Q: The target is a plasmid stabilization protein from Geobacteraceae: MNIRFLEPAQNELDDAFDWYEMEQSGLGHRFLAEIQSALKRITVFPDSCSVIAPGLRRCMTRKFPYILVYGVERDTVIVVAVAHMHRRPRYWQGR

The starting minibinder is: SVEEIIEALVKRLMKLVEDEEEYEAALDRLEDIGENDSDKEIRYIGYAAMYRLQEAWMARLAQ

Computed backbone of the complex, before any changes:
Amino acid sequence: MNIRFLEPAQNELDDAFDWYEMEQSGLGHRFLAEIQSALKRITVFPDSCSVIAPGLRRCMTRKFPYILVYGVERDTVIVVAVAHMHRRPRYWQGR
Amino acid sequence: SVEEIIEALVKRLMKLVEDEEEYEAALDRLEDIGENDSDKEIRYIGYAAMYRLQEAWMARLAQ
């Protein structure tokens, strides 16, 4: 399966990476590895994560307090949000 | 059904785990099953149960 990020989701990923690197050199790379691990699990079994709205699912990461919000179109995982768990719920609606 | 197995497994695990350390260990085991089991259906169960356990734990903490 292919993976694509909506522009706001890509910006959130980049912002989170930068924030973790500012906190500690190398921590942003560990964050990215966690995101990649979660995306791998999603691409292997895209229907294993909970549905949160029509056509949208969420996957919580393991070692970082983040949620991937995604949908599936044909053979592509569309990442709608890379959201910190403490953000306002559903702030990504409308994307 | 696979969904019934997942629900029963998560319910049992939530009765057994008492703290964050036990919760994380359960997630580690479920993730390992999802990555490494030789049976595709068991791998699916591992990942799906991991996600359901995360949600159940967060709901418990929110109460």
């Amino acid at each position: 399966m292919n993976i694509r990020f909506l522009e706001p989701a890509q910006n959130e990923l980049d912002d989170a990476f930068d924030w973790y690197e500012m906190e500690q050199s190398g921590l942003g790379h560990r964050f990215l590895a966690e995101i990649q691990s979660a995306l791998k699990r999603i691409t292997v079994f895209p229907d294993s994560c909970s549905v949160i709205a029509p056509g949208l699912r969420r996957c919580m990461t393991r070692k970082f307090p983040y949620i991937l919000v995604y949908g599936v179109e044909r053979d592509t995982v569309i990442v709608v949000a890379v959201a910190h768990m403490h953000r306002r719920p559903r702030y990504w609606q409308g994307r | 059904s696979v969904e019934e197995i997942i629900e029963a497994l998560v319910k049992r695990l939530m009765k057994l785990v008492e703290d964050e350390e036990e919760y994380e260990a359960a997630l580690d085991r479920l993730e390992d099953i999802g990555e490494n089991d030789s049976d595709k259906e068991i791998r699916y169960i591992g990942y799906a149960a991991m996600y359901r356990l995360q949600e159940a734990w967060m709901a418990r903490l929110a109460q």

A: All structures and binding effects here are computed by a structure prediction model, not measured.

Q: What does A26G/M58E do to the binder?

A: Predicted affinity is far lower, with no reliable bound structure. A26, in helix 2, has no steady target contact, while M58, in helix 3, rests against the target's M60. Glycine may loosen the helix, and glutamate may suit that nonpolar neighbour poorly, but this step cannot separate them.

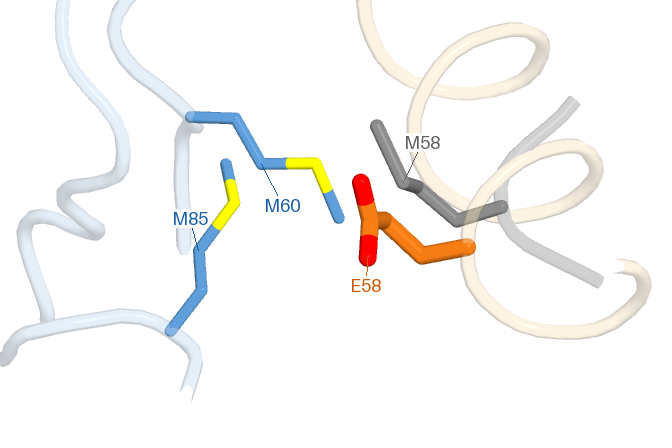
M58E near target M60 and M85, with the old side chain gray, the new one orange and target residues blue. Throughout, dashed lines are the polar contacts of just the one model drawn; the discussion ignores those that don't recur across predictions.

Q: What about M50Y, in helix 3?

A: It is expected to be a much weaker binder. M50 lies against the target's R41, and the tyrosine variant cannot be placed confidently. A rigid ring may not fit where flexible methionine does.

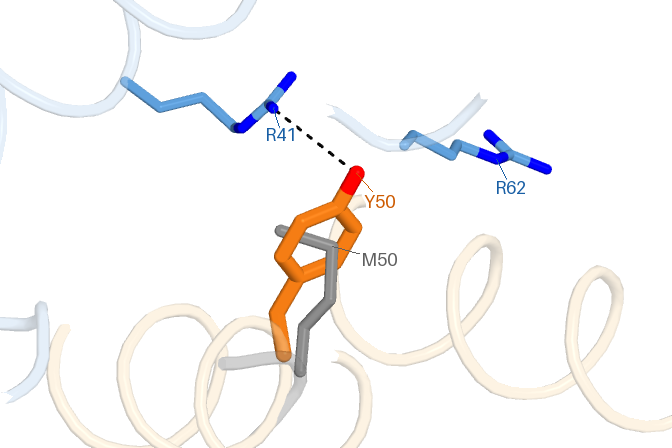
M50Y beside target R41 and R62.

Q: And E31N/Q54M?

A: The pair is predicted to bind more weakly, so the start remains the running best. In helix 2, N31 loses glutamate's salt bridges to target R41 and R62. In helix 3, M54 keeps contact with target M60 and adds R62, but gives up a hydrogen bond to the T61 backbone. Either mutation could be responsible.

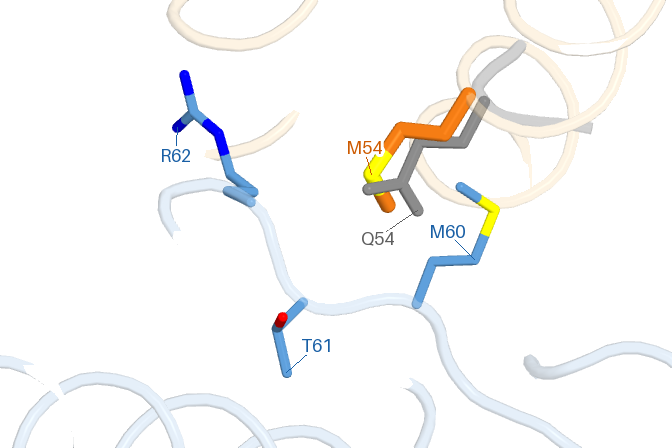
Q54M with target M60, T61 and R62.

Q: How does Y51Q fare, in helix 3?

A: Predicted affinity is higher, making this the running best. Tyrosine hydrogen-bonds to target R41 and touches S48, C49 and C59. Glutamine keeps both cysteine contacts and hydrogen-bonds to the target's M60 backbone, perhaps seating the helix better. Binder E31, Y47 and A48 gain contacts with target S37, V44 and S48 respectively, while binder E55 leaves M60.

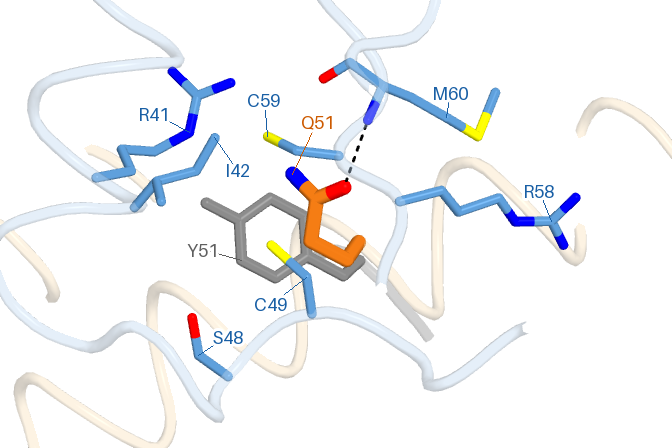
Y51Q among target R41, I42, S48, C49, R58, C59 and M60.

Q: What happens with Y44H?

A: The design is predicted to bind far more weakly. Y44, in helix 3, lies against target F45, D47 and S48 and hydrogen-bonds to the D47 backbone. Histidine still hydrogen-bonds to D47 but stops packing against it, and binder Y47 loses target V44. The smaller ring probably fills this patch less well.

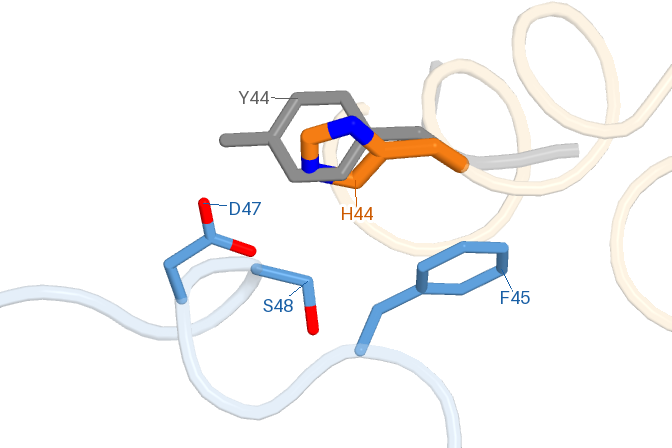
Y44H beside target F45, D47 and S48.

Q: And M50Q?

A: Predicted affinity is lower. Methionine now rests against target R41 and R62, which glutamine only grazes. Binder E31 also loses its bonds to target S37 and R41, and Y47 loses target V44. The arginines' hydrocarbon stems may prefer a nonpolar partner.

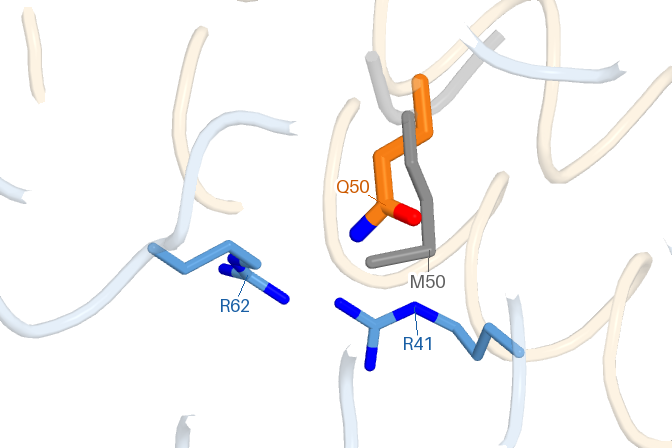
M50Q with target R41 and R62.

Q: What does Q54M do alone?

A: It is predicted to bind more tightly and joins Y51Q in the running best. The hydrogen bond to the target's T61 backbone goes, but contact with target M60 stays, and binder E55 and M58 now meet M60 too. Better nonpolar packing plausibly outweighs the lost bond. This points to E31N as the earlier pair's problem, although that design lacks Y51Q.

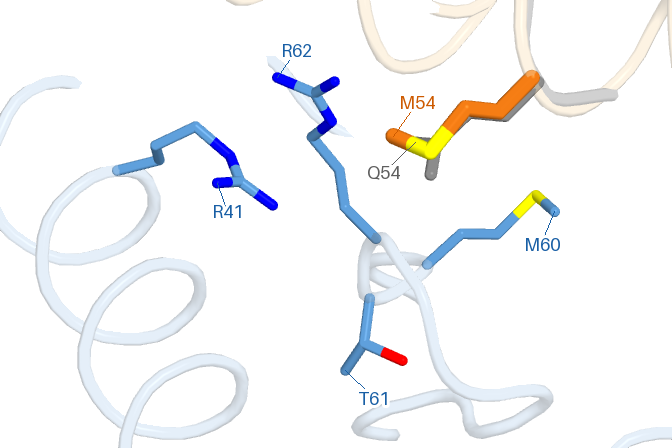
Q54M among target R41, M60, T61 and R62.

Q: What about V2I, in helix 1?

A: Predicted affinity is essentially unchanged, and V2 stays. Neither side chain makes a lasting contact with the target.

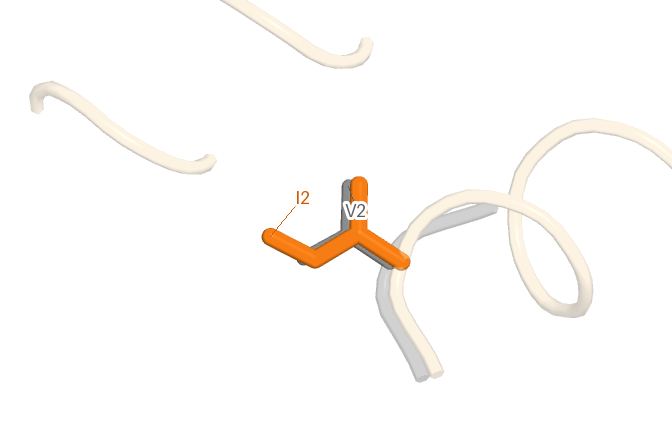
V2I, with no target residue close enough to draw.

Q: And E31K?

A: This is expected to be a far weaker binder, with no dependable pose. E31 hydrogen-bonds to target S37 and forms salt bridges with R41 and R62. Lysine reverses the charge, so those arginines probably repel it.

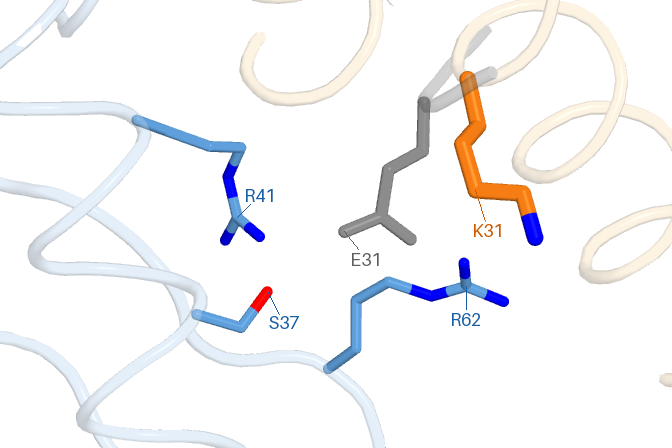
E31K laid onto the earlier design's pose, with target S37, R41 and R62.

Q: How does E24D/K40V fare?

A: It is predicted to bind about as tightly, and neither mutation is kept. In helix 2, D24 retains a backbone hydrogen bond with target R62 but loses the salt bridge. In helix 3, valine leans on target F45 as the binder's K40 does, suggesting that contact needs no charge.

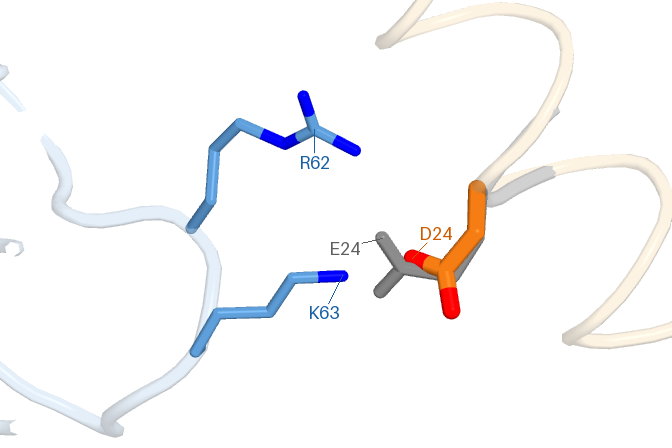
E24D near target R62 and K63.

Q: What about E55I, in helix 3?

A: Predicted affinity is lower. Isoleucine still touches target M60, but cannot make glutamate's hydrogen bond to S50 or salt bridge to R58. Binder E31 also loses target S37. Packing alone seems insufficient at this partly polar site.

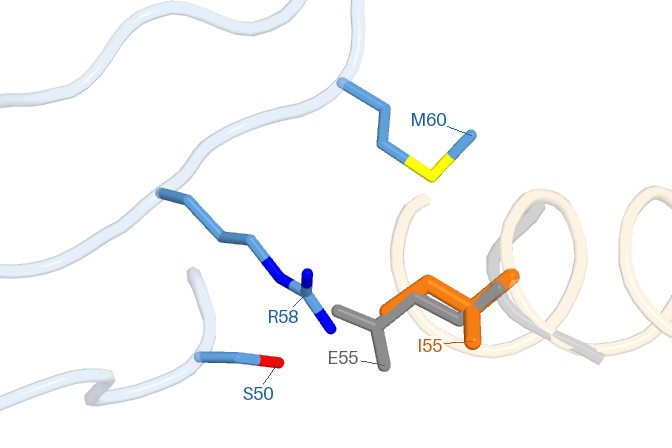
E55I with target S50, R58 and M60.

Q: And E24Y/Y47E?

A: The variant is predicted to bind much more weakly, and its placement is uncertain. It removes E24's salt bridge to target R62 and the helix 3 ring that covers target R41, V44 and F45. Putting a charge on that largely nonpolar patch could be costly, but neither mutation is isolated.

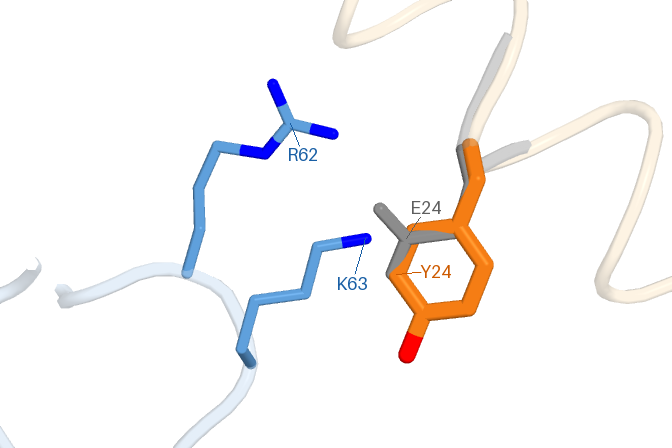
E24Y laid onto the earlier design's pose, with target R62 and K63.

Q: What does E24D do by itself?

A: Predicted affinity stays about level, so E24 remains. Aspartate keeps the backbone hydrogen bond with target R62, while the salt bridge moves from R62 to K63. Set beside E24D/K40V, this suggests K40V is roughly neutral too.

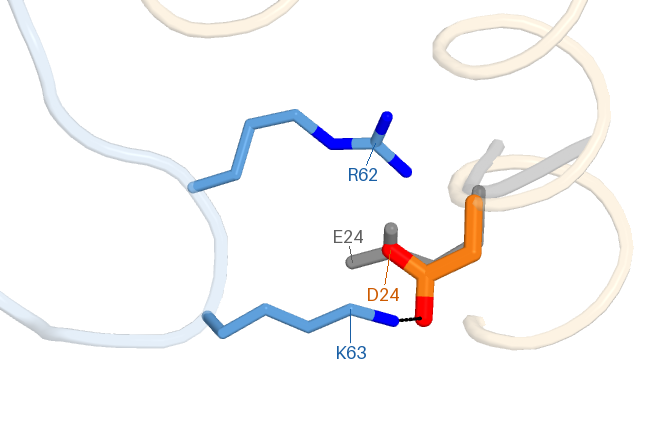
E24D beside target R62 and K63.

Q: What about I5L/R29K?

A: It is expected to be a stronger binder and becomes the running best. Position 5, in helix 1, and position 29, in helix 2, have no steady target contact before or after. Binder M58 newly reaches target M85, perhaps through a shift in the helices, but the contacts do not reveal which mutation matters or why.

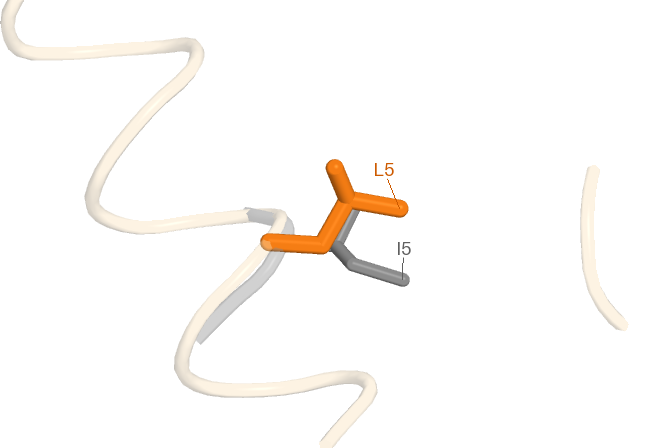
I5L, with no target residue near enough to show.

Q: And R43V, in helix 3?

A: Predicted affinity is far lower. Valine touches target F45, as arginine does, but binder Y47 loses F45 and M58 loses target M85. A short, branched side chain is less suited to a helix and may unsettle this binding face.

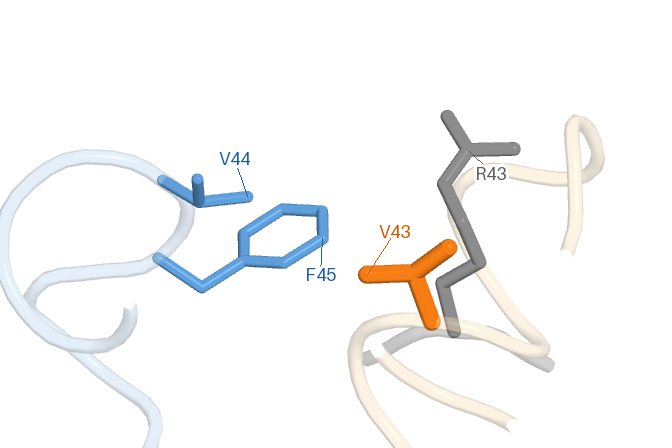
R43V near target V44 and F45.

Q: How does M50I fare?

A: It is predicted to bind more weakly. Methionine lies against target R41 and R62, whereas isoleucine only brushes R41. Together with tyrosine and glutamine, this suggests the site needs length, flexibility and nonpolar character at once.

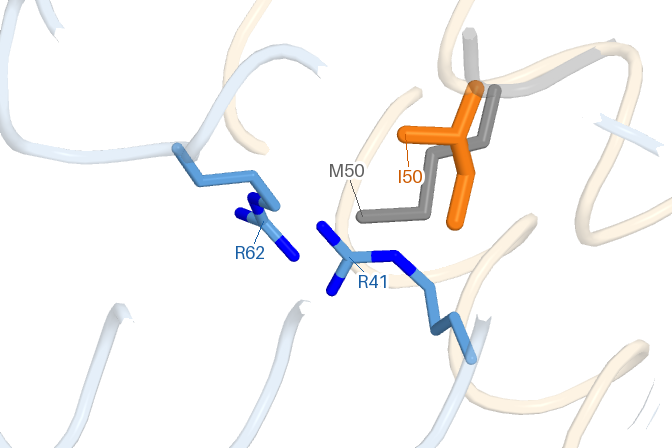
M50I beside target R41 and R62.

Q: What about E24N?

A: Predicted affinity is about the same, and the mutation is not kept. Asparagine preserves the backbone hydrogen bond with target R62, but loses salt bridges to R62 and K63 and packing against K63. The charge here appears dispensable.

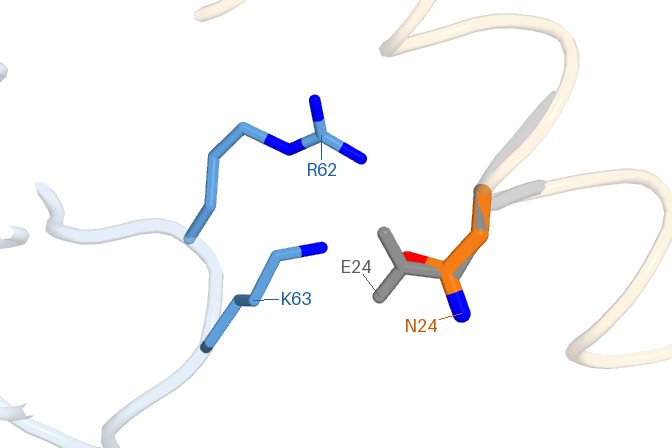
E24N with target R62 and K63.

Q: And Y47W/Q51L?

A: This is expected to be a much weaker binder. Tryptophan keeps tyrosine's contacts with target R41, V44 and F45. Leucine keeps target C49 but loses C59 and the M60 backbone hydrogen bond. Binder E31, A48 and M50 also lose target S37, S48 and R62 respectively. The missing bond, the larger ring or both could be responsible.

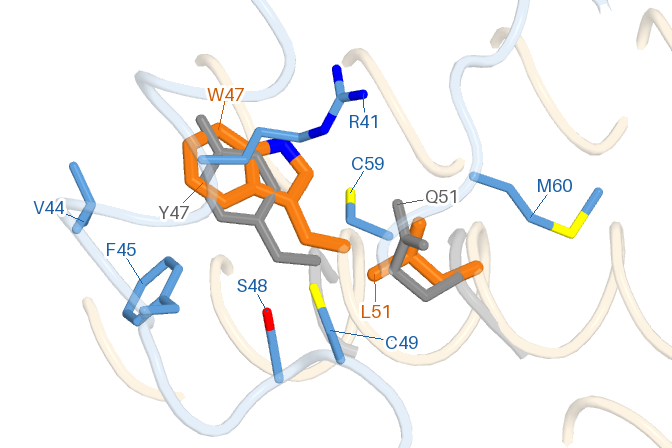
Y47W/Q51L among target R41, V44, F45, S48, C49, C59 and M60.

Q: Which design is best overall?

A: The one carrying I5L/R29K/Y51Q/Q54M, which is predicted to bind far more tightly than the start, with a confidently modelled interface: SVEELIEALVKRLMKLVEDEEEYEAALDKLEDIGENDSDKEIRYIGYAAMQRLMEAWMARLAQ

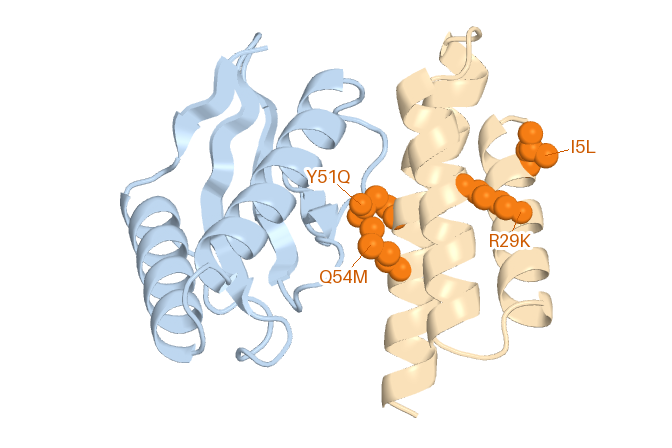
The final complex, with the target pale blue, the binder pale orange and side chains that differ from the start as orange spheres.

Q: What does this target want from a binder?

A: The predictions favor an acidic helix 2 facing the target's basic residues, especially binder E31 at target R41 and R62. Binder D28 and E35 form salt bridges with target R62 and K40 respectively, though neither is varied. Binder position 24 tolerates aspartate or asparagine.

On helix 3, they favor R43, Y44 and Y47 around target F45, flexible M50 against the target's arginines, and methionines at 54 and 58 around target M60. Polar partners complete that face: Q51 for the target's M60 backbone, and E55 for target S50 and R58.

They argue against a positive charge at binder position 31, valine at 43, histidine at 44, isoleucine at 55, and an aromatic, polar or branched replacement at 50. Glutamate at 47 or 58, tryptophan at 47 and leucine at 51 also look risky, though each appears only alongside another mutation.